# A helical minibinder against a putative di-iron repair protein

The target was a putative iron-sulfur cluster repair di-iron protein from Bacteroidales, possibly a single domain of it. Its site combined loop residues, including L6 and the neighbouring W11 and P12, with a helical surface bearing both nonpolar and charged side chains.

Target sequence: MDTSRLNFQDWPLDLLVDYALKVHHRTIRREGPATLALVEKVVGENEVMPEVRELFAGSLEALESHLMKEENVLFPFLYELYKADDDGLKIEQMHCGTIGNPIRVMMMEHGDELARHERIAALTNHYTAPADASADYRTLLARLEEFMEALKEHIHVENDIIFPGFLEVEQRVVTHGFRF

Starting binder, 76 residues: DDDDDKEKFAKFAKLFKKFFKILKPFSDWFARRIAKNGSKGTPEEKKEDQEEIEDFEELFMRFANRILKRFLKRFR

All structures and outcomes here were computed, with predicted complexes scored at their interfaces, and none was measured. Each variant was built on and compared with the reference, the best design up to that point.

## E to T at position 51, F to L at 56, L to E at 59, R to K at 70

These binder residues lay in helix 2. E51 grazed target R26, F56 rested on V23, L59 on Y19, and R70 met D10 and P12. Predicted binding was far weaker. No reliable pose emerged, so the cause was uncertain, though a carboxylate at 59 may have suited the aromatic Y19 poorly.

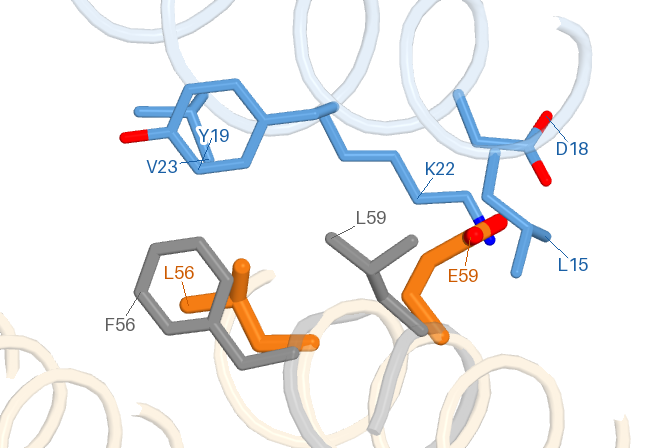
L to E at 59 and F to L at 56, overlaid on the earlier pose near target Y19 and V23, with old side chains gray, new ones orange and target residues blue. Dashes in these pictures mark polar contacts in a single prediction; only those that persist from model to model count as bonds in the text.

## K to E at position 18, K to D at 21, I to T at 22, W to R at 29

In binder helix 1, K18 and K21 had no lasting partners, I22 brushed target D10, and W29 lay against T3, L6, Y19 and V23. The variant was superior by the score and became the reference. Binder R29 kept the L6 contact, hydrogen-bonded to Y19 and formed a salt bridge with E153, while the other new residues made no stable contacts. Arginine's polar reach plausibly helped, but it was not tested alone.

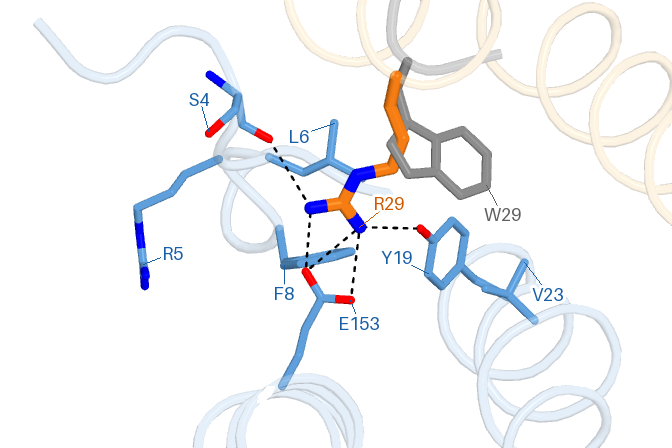
W to R at 29, near target L6, Y19 and E153.

## R to F at position 29, E to D at 58

Binder R29 engaged target L6, Y19 and E153, and E58 paired with K22. This variant underperformed in silico. Binder D58 preserved its salt bridge, but F29 only packed against target M1, T3 and L6. Losing arginine's polar bonds was the likelier cost.

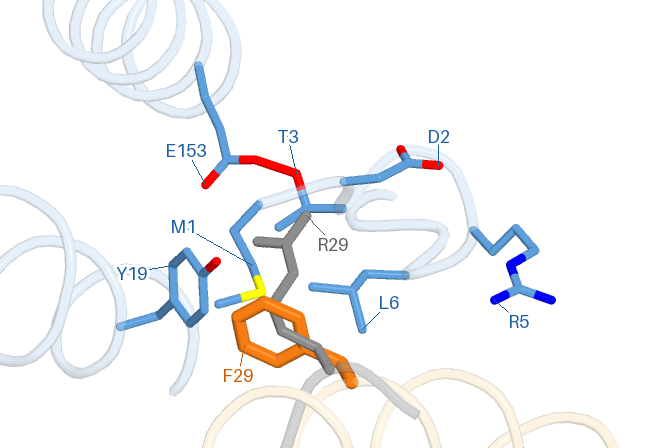
R to F at 29, near target M1, T3, L6 and E153.

## E to Y at position 51, F to L at 63

Binder E51 skimmed target R26, and F63 covered W11 and L15. Predicted binding was essentially unchanged, and the reference stayed. Both new side chains kept the same contacts, suggesting that leucine could supply the nonpolar surface needed at 63.

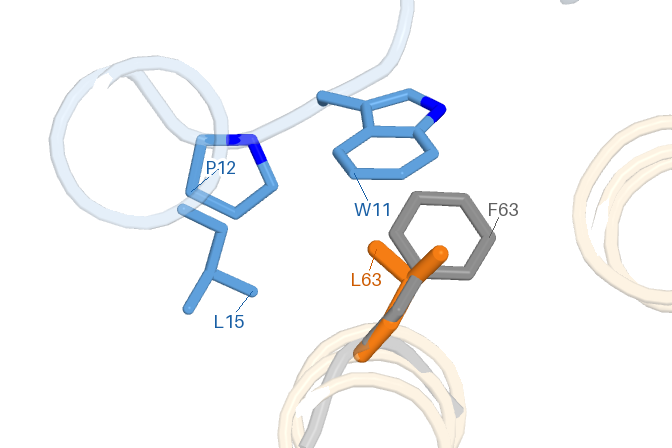
F to L at 63, beside target W11, P12 and L15.

## F to Y at position 63, R to F at 66

Binder F63 sat on target W11 and L15. Binder R66 lay on P12 and L15, paired with D14 and hydrogen-bonded to Y82. The predicted effect was positive, and both replacements were carried forward.

The pose shifted. Binder Y63 added target L6 to its contacts, and F66 packed against W11 and P12. In helix 1, F19 reached target W11 and T22 reached F8 and Y19, while R29 left L6 and Y19. Broader nonpolar packing around W11 probably outweighed the lost polar bonds.

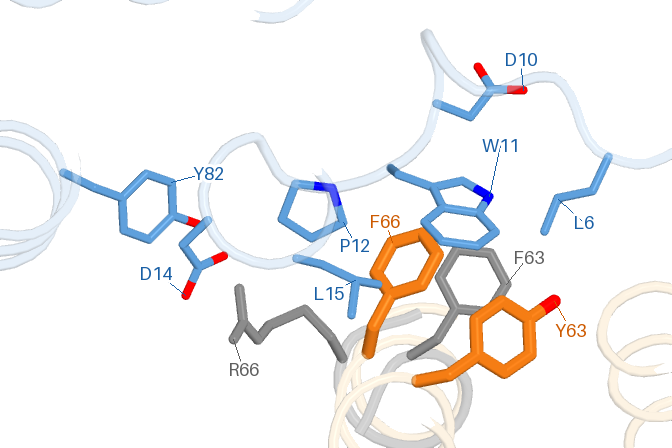
R to F at 66 and F to Y at 63, around target L6, W11, P12 and L15.

## R to F at position 33, E to D at 52

Binder R33 paired with target E31 while lying near the like-charged R30, and E52 packed on R26 and bridged to R30. The result was inferior by the score. Binder F33 found no partner, although D52 paired with both arginines. The pose moved, and binder F19 and T22 lost their aromatic contacts, which may have been the larger penalty.

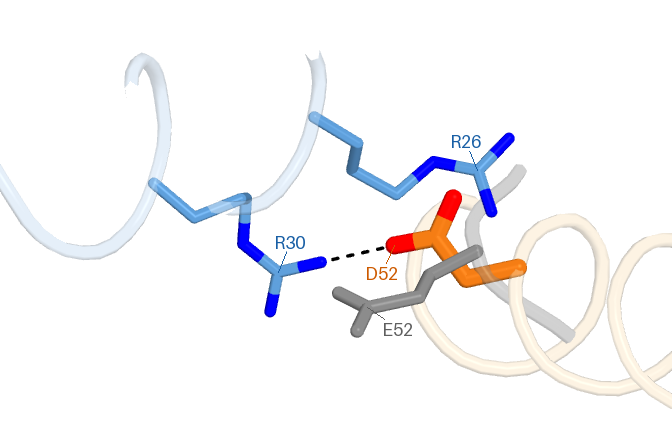
E to D at 52, beside target R26 and R30.

## E to M at position 51, L to F at 59

Binder E51 now formed a salt bridge with target R26, and L59 lay against D18 and Y19. The variant underperformed by a wide margin in silico. Methionine gave up the bridge. Binder F59 additionally reached target W11 and L15, but the pose shifted and binder F19 left W11, so the larger ring may have crowded that patch.

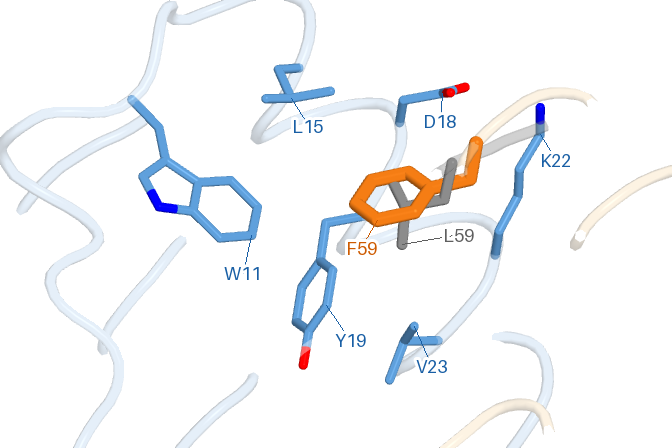
L to F at 59, among target W11, L15, D18 and Y19.

## E to Y at position 18, E to D at 48

Binder E18 lightly touched target R5 and L6, and E48 both packed and paired with R30. Predicted binding was weaker. Binder Y18 made no lasting contact, while D48 bridged to R26 and R30 without packing. Binder F19 and T22 again lost their partners in a shifted pose, and the extra salt bridge apparently did not compensate.

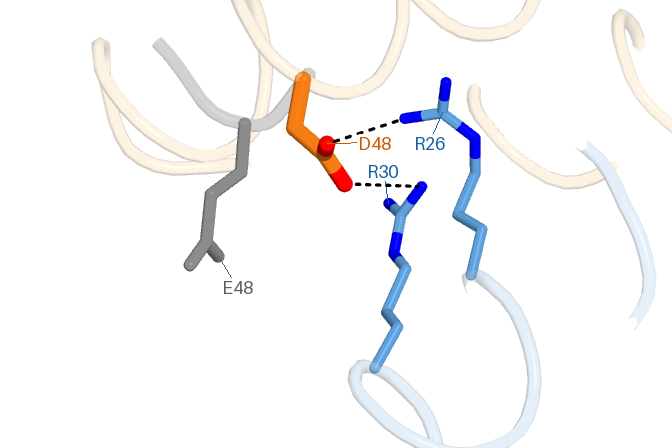
E to D at 48, beside target R26 and R30.

## E to D at position 52, R to K at 62

Binder E52 met target R26 and R30, and R62 paired with D18 near the like-charged K22. The predicted effect was strongly negative, although both charges were conserved. Binder D52 kept only its R30 bridge, and K62 paired with D14 and D18. As the pose moved, binder F26 lost target H24, T27 and A150, suggesting that side-chain length and shape mattered as well as charge.

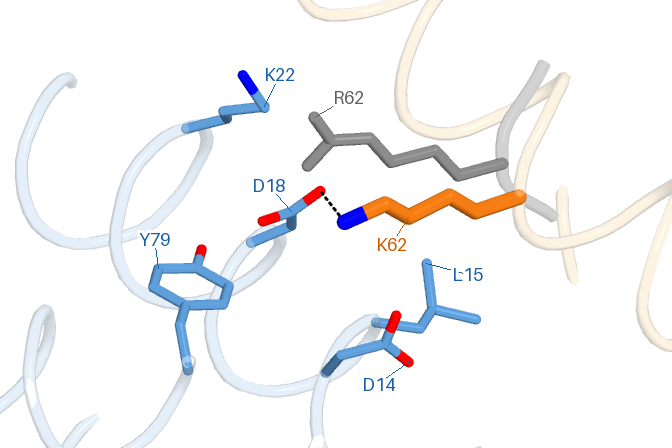
R to K at 62, near target D14, L15 and D18.

## T to Q at position 22, R to H at 29, F to M at 30, F to N at 66

Binder T22 rested on target F8 and Y19, R29 met E31 and E146, F30 grazed R30, and F66 covered W11 and P12. By the score, the variant was far inferior. In the altered pose, binder Q22 and M30 lacked partners, H29 lay by the target's N-terminus and Y19, and N66 kept only P12. Lost packing on the target's aromatic residues probably contributed.

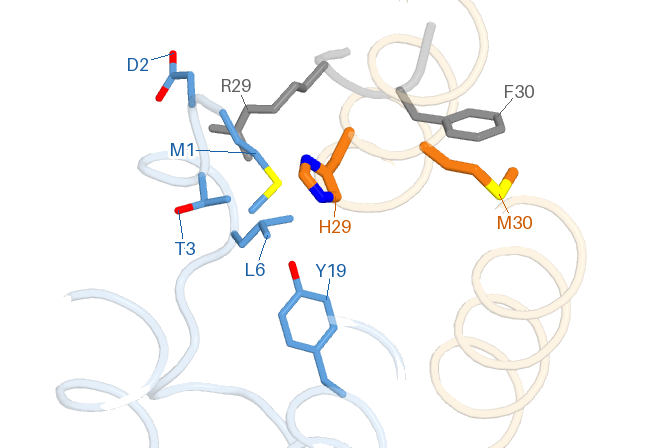
R to H at 29 and F to M at 30, with the old binder overlaid on the new pose near target M1, T3, L6 and Y19.

## F to M at position 26, R to V at 32

Binder F26 spanned target V23, H24, T27, A150 and E153, and R32 paired with E146. The predicted effect was negative. Binder M26 retained only V23, and V32 had no stable contact. Either losing the broad ring or losing the salt bridge could have accounted for it.

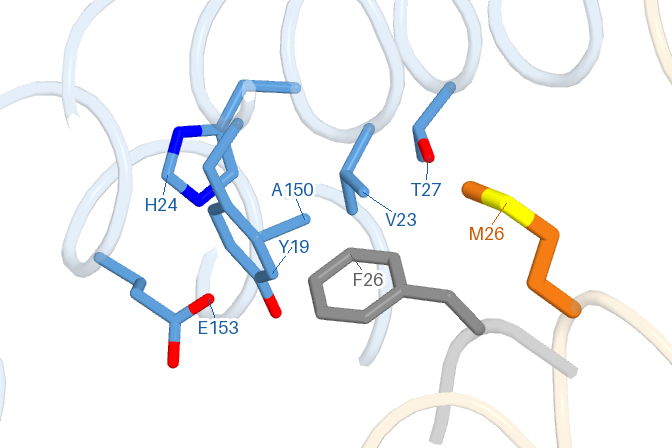
F to M at 26, near target V23, H24, T27, A150 and E153.

## L to Y at position 15, E to K at 54

Neither binder L15 nor E54 had a lasting contact with the target. The variant outperformed the reference in silico and replaced it. Binder Y15 packed against target L6, as did R70, while K54 remained unengaged. Tyrosine's longer reach to the loop was the likelier benefit, though the charge reversal at 54 may have played a part.

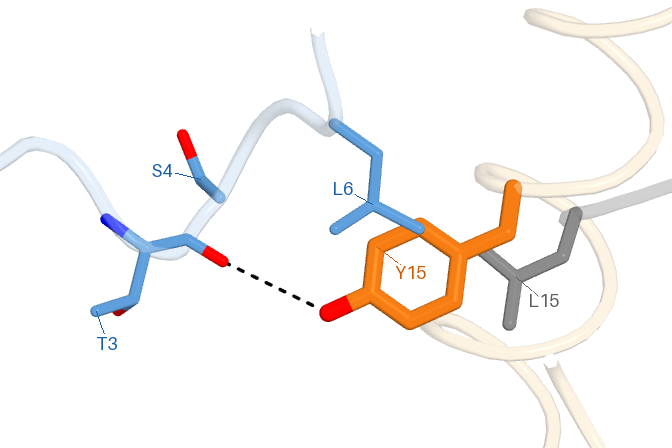
L to Y at 15, near target T3, S4 and L6.

## R to Q at position 29, E to L at 52

Binder R29 now hydrogen-bonded to target T27 and paired with E31, while E52 met R26 and R30. Predicted binding was much weaker. Binder Q29 touched only M1, and L52 packed on R26 but could not pair with R30. The pose shifted and binder K14, Y15 and E18 lost loop contacts, perhaps because a charged anchor had gone from each helix.

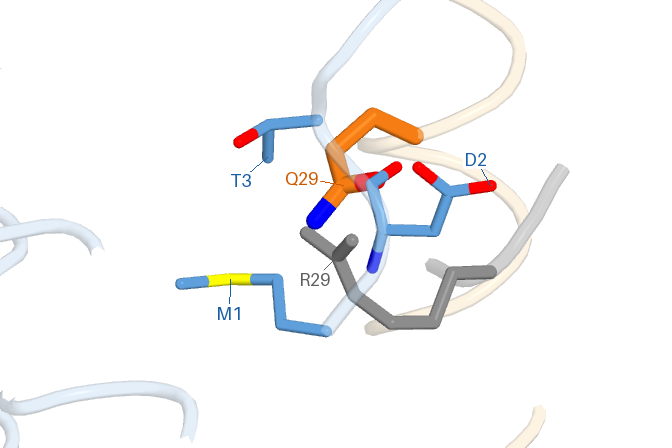
R to Q at 29, with the old binder overlaid on the new pose near target M1, D2 and T3.

## R to K at position 70, F to L at 75

Binder R70 lay against target L6, and F75 had no steady partner. This pair proved inferior by the score. Neither new residue held a contact, and binder F66 also left L6. Lysine may have covered the leucine less well than arginine's flat guanidinium group.

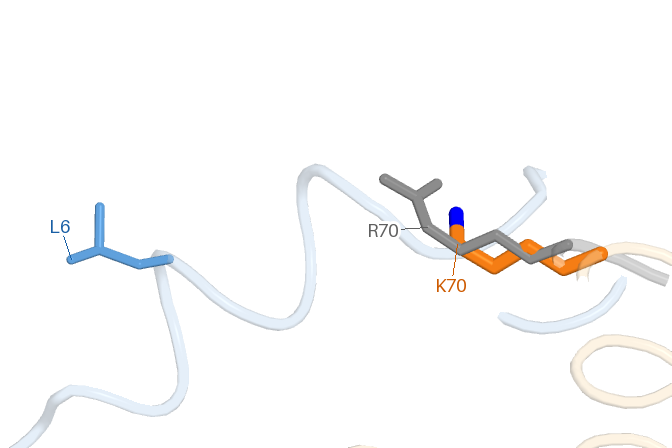
R to K at 70, near target L6.

## D to Y at position 49, K to R at 69

Binder D49 formed a salt bridge with target R30, while K69 was unengaged. The variant underperformed in silico. Neither new side chain found a partner, the pose moved, and binder K14, Y15 and E18 lost loop contacts. Removing an acid from beside R30 was the probable cause.

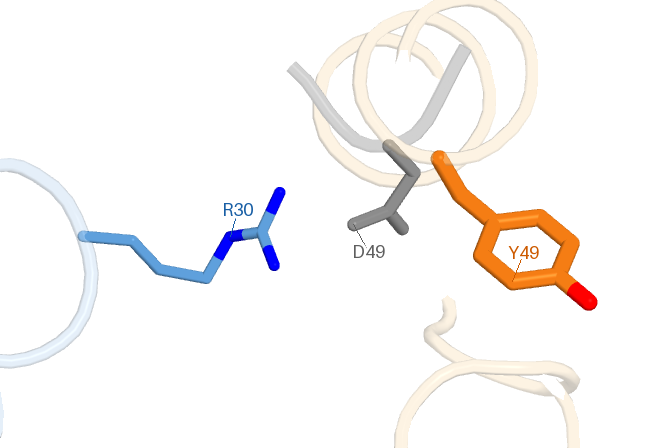
D to Y at 49, near target R30.

## The resulting design

The best design overall was the variant that introduced Y15 and K54, and it also carried E18, D21, T22, R29, Y63 and F66. Its interface was confidently modelled, and its predicted binding was far stronger than that of the starting binder.

Final sequence: DDDDDKEKFAKFAKYFKEFFDTLKPFSDRFARRIAKNGSKGTPEEKKEDQEEIKDFEELFMRYANFILKRFLKRFR

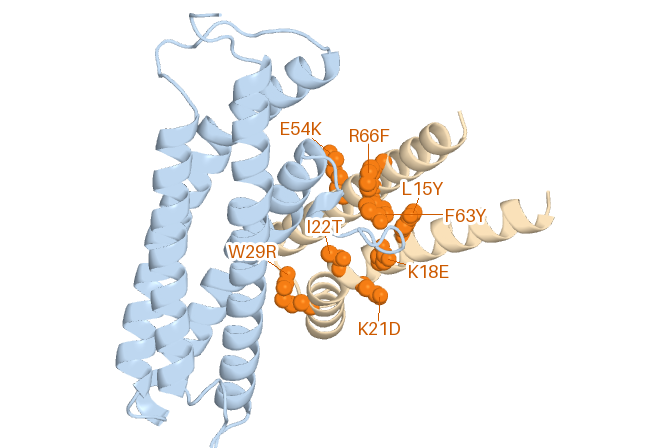
The final complex, with the target pale blue, the binder pale orange and side chains that differ from the start as orange spheres.

## What the predictions favored

The predictions favored nonpolar cover for target L6, F8, W11, P12 and Y19. The binder supplied it with aromatics at 15, 19, 63 and 66, leucines at 23 and 59, a compact threonine at 22 and the arginine at 70. A broad ring at binder position 26 suited the surface between target V23 and A150.

Charges were best matched in groups. Binder acids at 48, 49, 51, 52, 55 and 58 faced target K22, R26 and R30, while arginines at 29 and 33 met E31, R32 met E146 and R62 met D18.

The models argued against removing these charges, placing an acid or a bulky ring at 59, or assuming that E to D and R to K were harmless. Because replacements always came in combination, each preference remained an inference.